Interviewer: The target is YjhB, an ADP-ribose pyrophosphatase of the NUDIX family from Actinomycetes, and the binder is a 66-residue minibinder.

The target sequence is: MPTPDFIRRLRAHIGQDLLWLIGVTAVVVDAERRVLLHRRADDGAWSTPGGIVEPGEQPAAALVREVEEETGVLVVCERIGGVSSEEPFTYANGDRVQFMDIAFRCRPVGGEARVDGDESLDVGWFPLDGLPPLSGTVLRRIRCAFAEGAAWFAAPDADPAPRAVPEAAPAPAPPVARPGGSGG

The starting binder is: MDDDEELIFELLVDEFGDGPFTIEEIGEDDEKRTYRIHLTDDPESYFELTQYDKNGEPWVSVKRVK

Where do they meet?

Designer: At a target loop running from Leu128 to Ser135 and the helix that follows, with Arg33 nearby. The binder lays its first helix against that helix and its fourth strand along the loop. Every structure and binding outcome here is a computer prediction, with nothing measured.

Interviewer: Each variant is compared with its parent, the best design so far. How would you describe the impact of changing binder Glu57 to Gln?

Designer: Negligible for predicted binding, so the parent stays. This loop residue gives up its charge and its contact with target Ala169, and only grazes Glu87, Pro162 and Arg163. Neither loss seems to matter much.

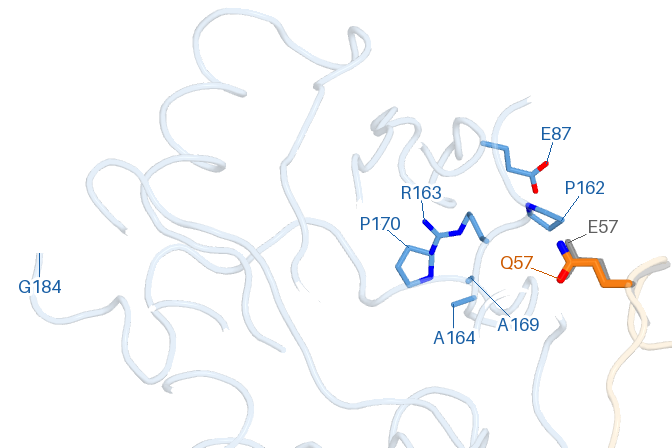
Glu57 to Gln, with the old side chain gray, the new one orange, and target residues including Glu87, Pro162, Arg163 and Ala169 blue. These views use one predicted model apiece and draw its polar contacts as dashes; the description keeps to bonds found in a majority of the models.

Interviewer: In what direction, if any, would Glu10 to Ser with Asp14 to Ile move binding?

Designer: Downward, by prediction, so neither is kept. Both acids sit in the binder's first helix and form salt bridges with target Arg143. Serine still hydrogen bonds to it, while isoleucine hardly reaches it. Losing the negative charge around that arginine is the likely cost, though I can't divide it between the replacements.

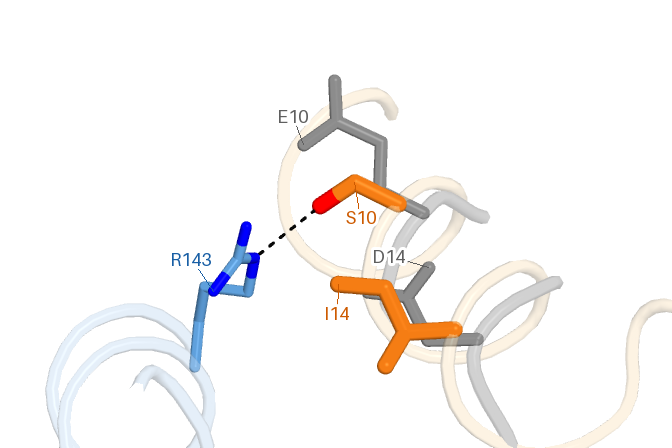
Glu10 to Ser and Asp14 to Ile, with target Arg143.

Interviewer: Does Ile8 to Val leave binding unchanged?

Designer: No, predicted binding goes up, and this becomes the parent. Valine is one carbon smaller and still rests against target Leu139. Along the same binder helix, Leu7 now reaches Leu139 too, and Leu11 trades target Leu128 for Ile142. The smaller side chain may let the helices settle together more comfortably.

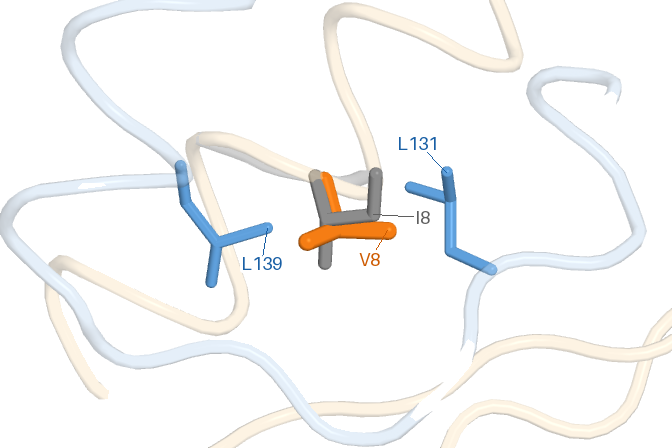
Ile8 to Val, with target Leu131 and Leu139.

Interviewer: Do Trp59 to Met and Val60 to Tyr together make a better or a worse binder?

Designer: A better one in the prediction, and both carry forward. On the fourth strand, methionine keeps tryptophan's contacts with target Pro133, Leu134 and Ser135 but loses Ala45. Tyrosine preserves the backbone hydrogen bond to Leu134 and the contact with Leu139, and extends to Gly136. Binder Lys54 also gains a hydrogen bond to the backbone of target Asp43. A ring may suit the surface that glycine leaves open, but neither replacement can take the credit alone.

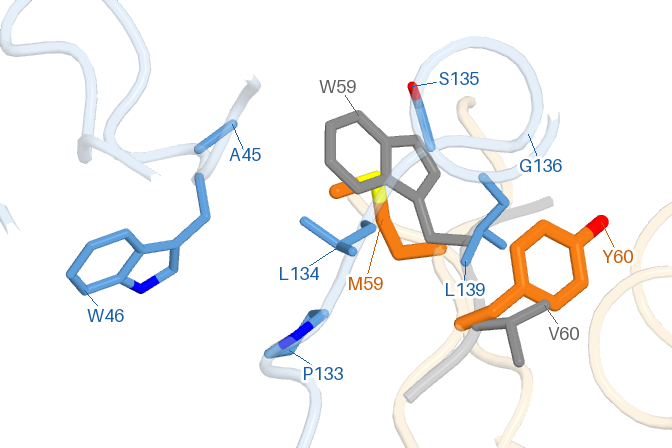
Trp59 to Met and Val60 to Tyr, with target residues including Ala45, Pro133, Leu134, Gly136 and Leu139.

Interviewer: What consequence does Glu15 to Lys have?

Designer: Modelled binding becomes far weaker. The glutamate, on the first helix, lies against target Leu128 and forms a salt bridge with Arg33. Lysine touches Leu128 and Phe146 but loses Arg33, and binder Val62 loses its packing against target Leu131. The broken charge pair is the likely cause, so glutamate stays.

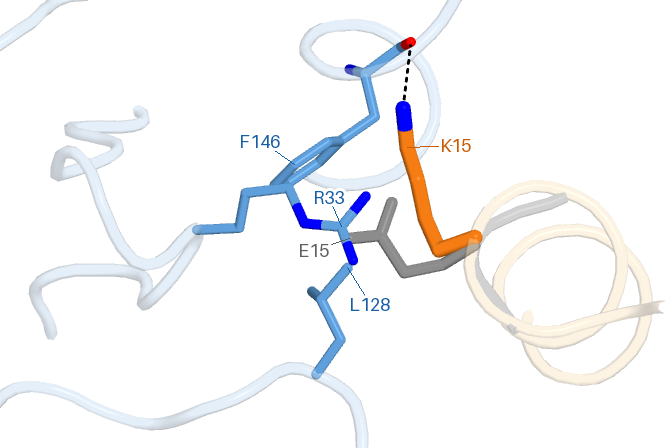
Glu15 to Lys, with target Arg33, Leu128 and Phe146.

Interviewer: Sum up the variant with Leu11 to Pro and Phe16 to Tyr.

Designer: A steep predicted decline. Both positions keep their target neighbours: Leu128, Arg143 and Phe146 for proline, Leu128 and Asp129 for tyrosine. Earlier in the binder helix, however, Asp4, Leu7 and Val8 lose contacts while Glu6 and Phe9 gain them. Proline lacks the backbone hydrogen a helix relies on, so I suspect distortion, although tyrosine could contribute. Neither is kept.

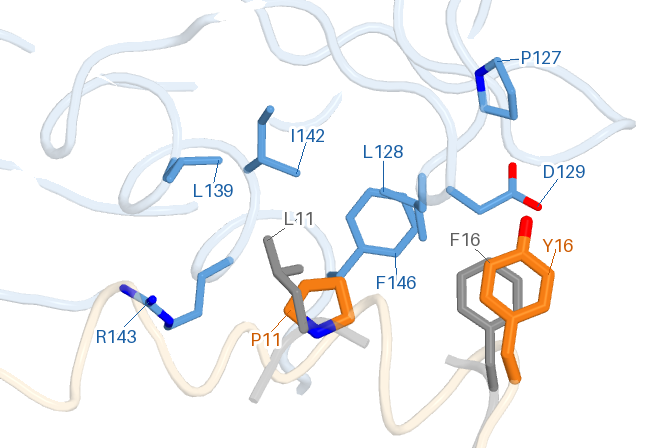
Leu11 to Pro and Phe16 to Tyr, with target residues including Leu128, Asp129, Arg143 and Phe146.

Interviewer: How would you describe the impact of Glu15 to Tyr?

Designer: Strongly negative, by prediction. Tyrosine touches target Arg33, Leu128 and Phe146, and hydrogen bonds to the Phe146 backbone. Yet, as with lysine, the salt bridge goes, along with binder Val62's packing against Leu131. Added contacts apparently can't substitute for the negative charge here.

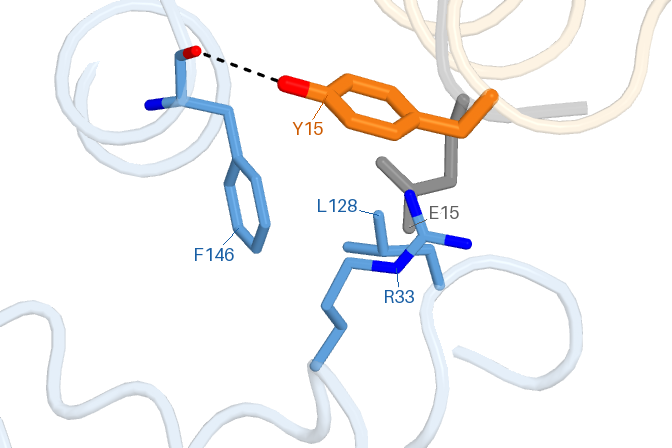
Glu15 to Tyr, with target Arg33, Leu128 and Phe146.

Interviewer: Which way, if any, would Phe16 to Gln with Glu57 to Tyr move binding?

Designer: Sharply downward in the model. Phenylalanine leans on target Leu128 and Asp129, and the glutamate just brushes Ser135, whereas neither new residue finds a lasting contact. The binder shifts, and its Arg64 no longer nestles against Asp129. I suspect the missing phenylalanine ring, but this pair can't establish that.

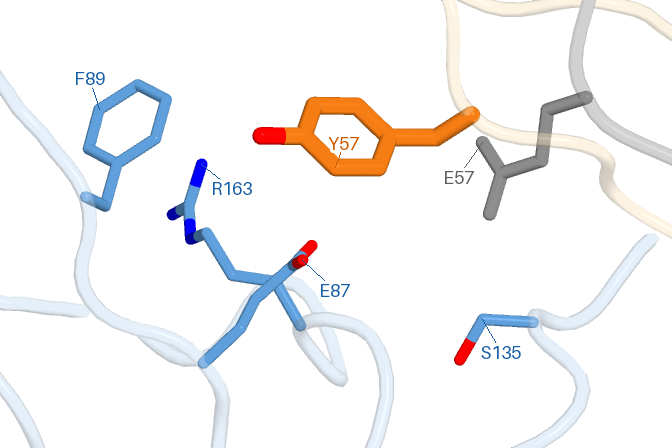
Glu57 to Tyr, with target Glu87, Phe89, Ser135 and Arg163.

Interviewer: Does Phe16 to His, alone, leave binding unchanged?

Designer: No, computed binding goes down. Histidine hydrogen bonds to target Asp129, which binder Leu12 now touches too, but it lets go of Leu128. That suggests covering the hydrophobic leucine is worth more than an added polar bond. Phenylalanine stays.

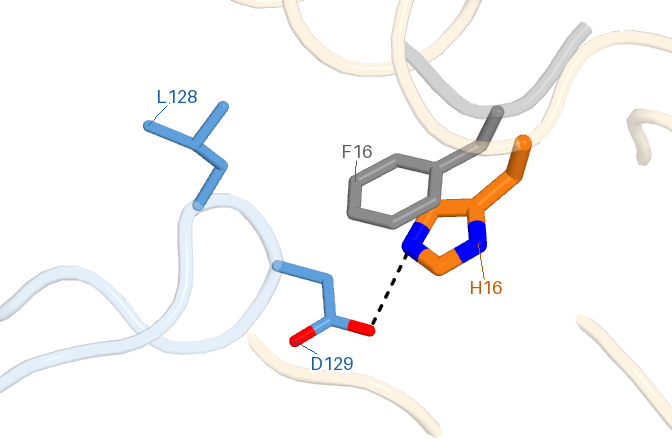
Phe16 to His, with target Leu128 and Asp129.

Interviewer: Is the binder better or worse with Phe16 to Lys and Glu57 to Leu?

Designer: It is predicted to be much worse. Lysine forms a salt bridge with target Asp129 but abandons Leu128, while the new leucine meets Ser135. Binder Leu12 and Val62 gain contacts with target Asp129 and Gly130 respectively, and Arg64 loses its packing against Asp129. The replacements aren't separated, but glutamine, histidine and lysine at position 16 all lose Leu128, and all those variants suffer.

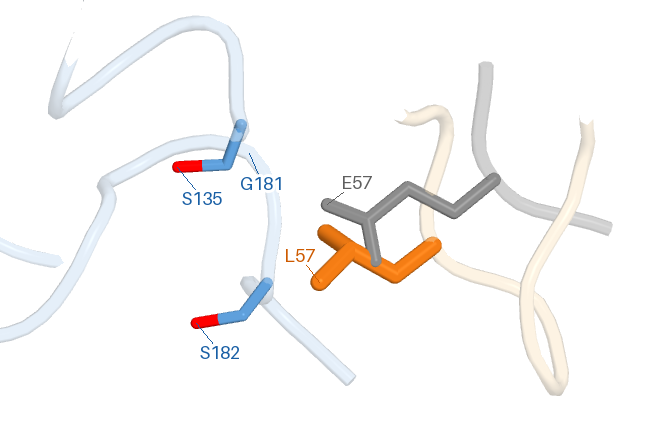
Glu57 to Leu, with target Ser135, Gly181 and Ser182.

Interviewer: What consequence does Tyr60 to Trp have?

Designer: Binding is expected to weaken, so tyrosine remains. Tryptophan retains the backbone bond to target Leu134 and the contact with Leu139, but loses Gly136. Its bulkier double ring may fit less well at the start of the target helix.

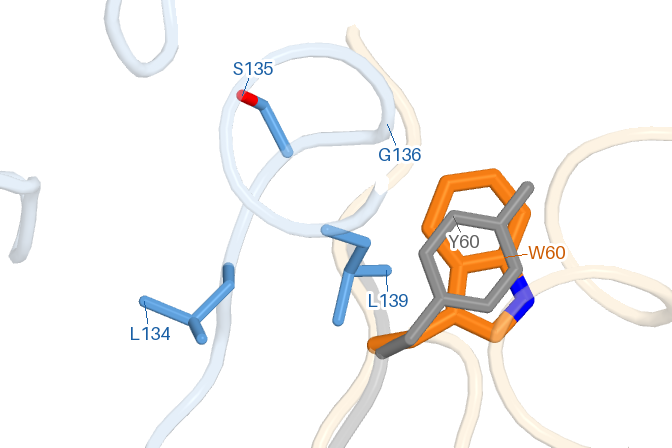
Tyr60 to Trp, with target Leu134, Ser135, Gly136 and Leu139.

Interviewer: Describe the binding consequence of Leu12 to Thr.

Designer: A large predicted decline. Leucine only skims target Leu128 and Asp129, and threonine makes no consistent contact, so the interface doesn't explain it. Leucine may support the binder's own fold, and threonine, branched close to the backbone, is less at home in a helix.

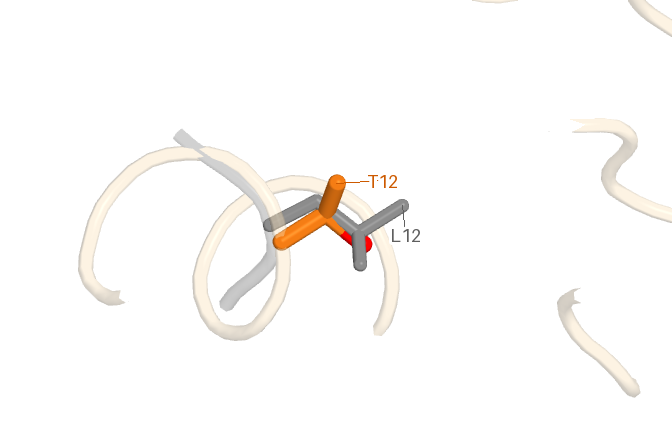
Leu12 to Thr, with the old binder laid onto the new pose and no target residue near enough to draw.

Interviewer: And the impact of Lys54 to Arg?

Designer: Most likely negligible: predicted binding is comparable, and the parent stays. This loop position keeps its positive charge but loses the hydrogen bond to the backbone of target Asp43, which suggests that bond is dispensable.

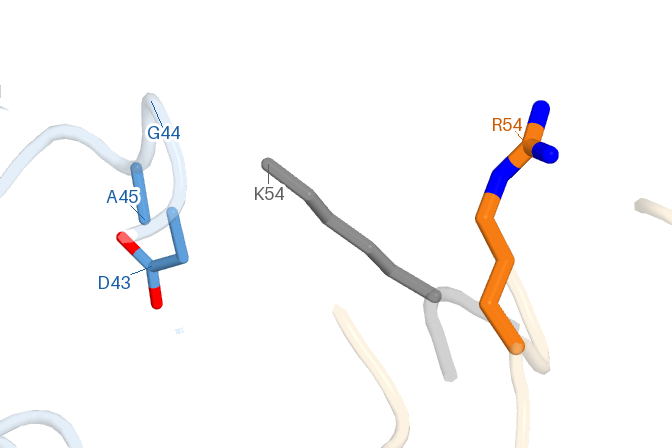
Lys54 to Arg, with target Asp43, Gly44 and Ala45.

Interviewer: In what direction, if any, would Leu12 to Gln with Asp14 to Asn move binding?

Designer: Far downward, by prediction. The binder can't be placed reliably on the target, so I can't describe new contacts. The variant removes a hydrophobic helix residue and the charge that position 14 offers target Arg143. Either loss could matter, and neither replacement is kept.

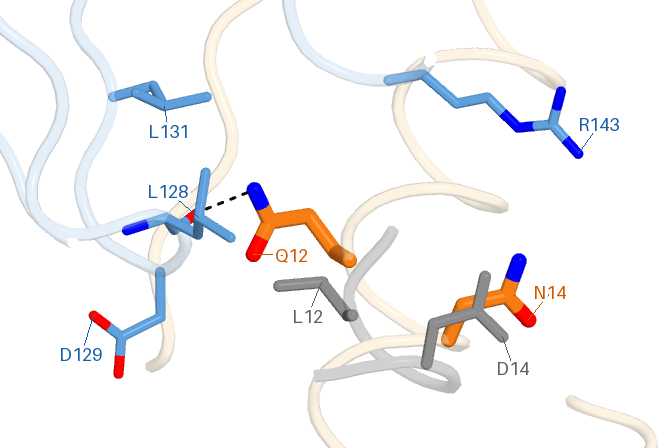
Leu12 to Gln and Asp14 to Asn, with target Leu128, Asp129, Leu131 and Arg143.

Interviewer: Does Val62 to Ser leave binding unchanged?

Designer: No, predicted binding rises, and serine is kept. Valine, on the fourth strand, touches target Asp129 and Leu131 and bonds backbone to backbone with Leu131. Serine keeps that bond and the Asp129 contact, and adds hydrogen bonds to the backbone of Leu128, Gly130 and Leu131. Binder Leu12 gains contact with Asp129, while Lys54 releases Asp43. A small hydroxyl probably satisfies exposed backbone groups in this loop as valine cannot.

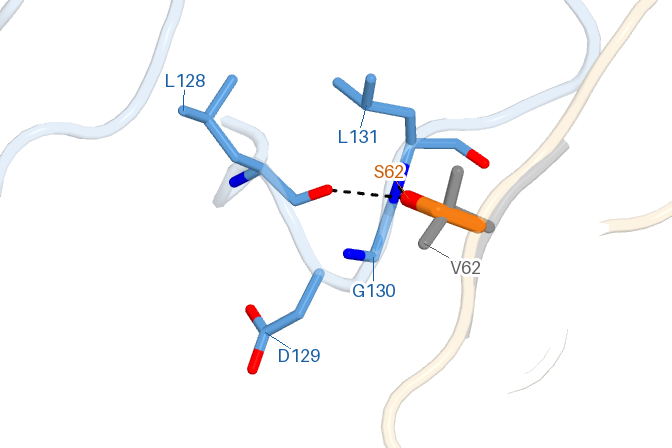
Val62 to Ser, with target Leu128, Asp129, Gly130 and Leu131.

Interviewer: Which design comes out best overall?

Designer: The one combining Ile8 to Val, Trp59 to Met, Val60 to Tyr and Val62 to Ser. Its predicted binding is far better than the starting binder's, and its interface is modelled with confidence.

Its sequence is: MDDDEELVFELLVDEFGDGPFTIEEIGEDDEKRTYRIHLTDDPESYFELTQYDKNGEPMYSSKRVK

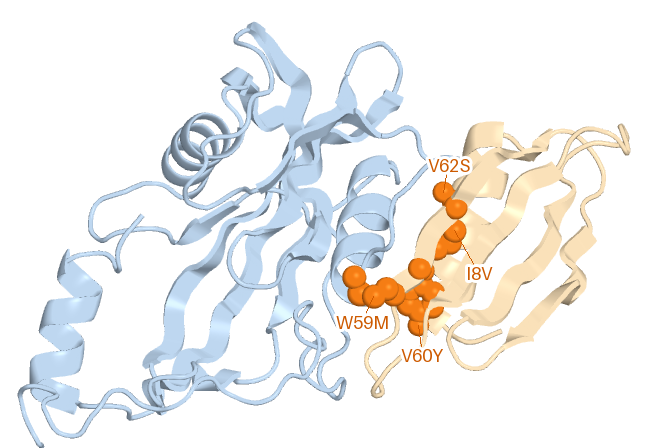
The whole final complex, with the target pale blue, the binder pale orange, and side chains that differ from the start as orange spheres.

Interviewer: So what does this target want from a binder?

Designer: On the binder's helix, the predictions favor hydrophobic side chains flanked by acids. Leu7, a compact Val8 and Leu11 cover the area around target Leu139 and Ile142, and Phe16 covers Leu128. Binder Glu15 pairs with target Arg33, and Glu10 and Asp14 with Arg143. Leucine is preferred at position 12 despite its modest contact.

On the strand, they favor backbone hydrogen bonds from positions 60, 62 and 64 to the target loop, with Met59 and Tyr60 together and a small, polar Ser62. Binder loop positions 54 and 57 tolerate conservative replacements.

They argue against removing the helix's acids, putting polar residues at 12 or 16, enlarging Tyr60 to tryptophan and, probably, placing proline within the helix.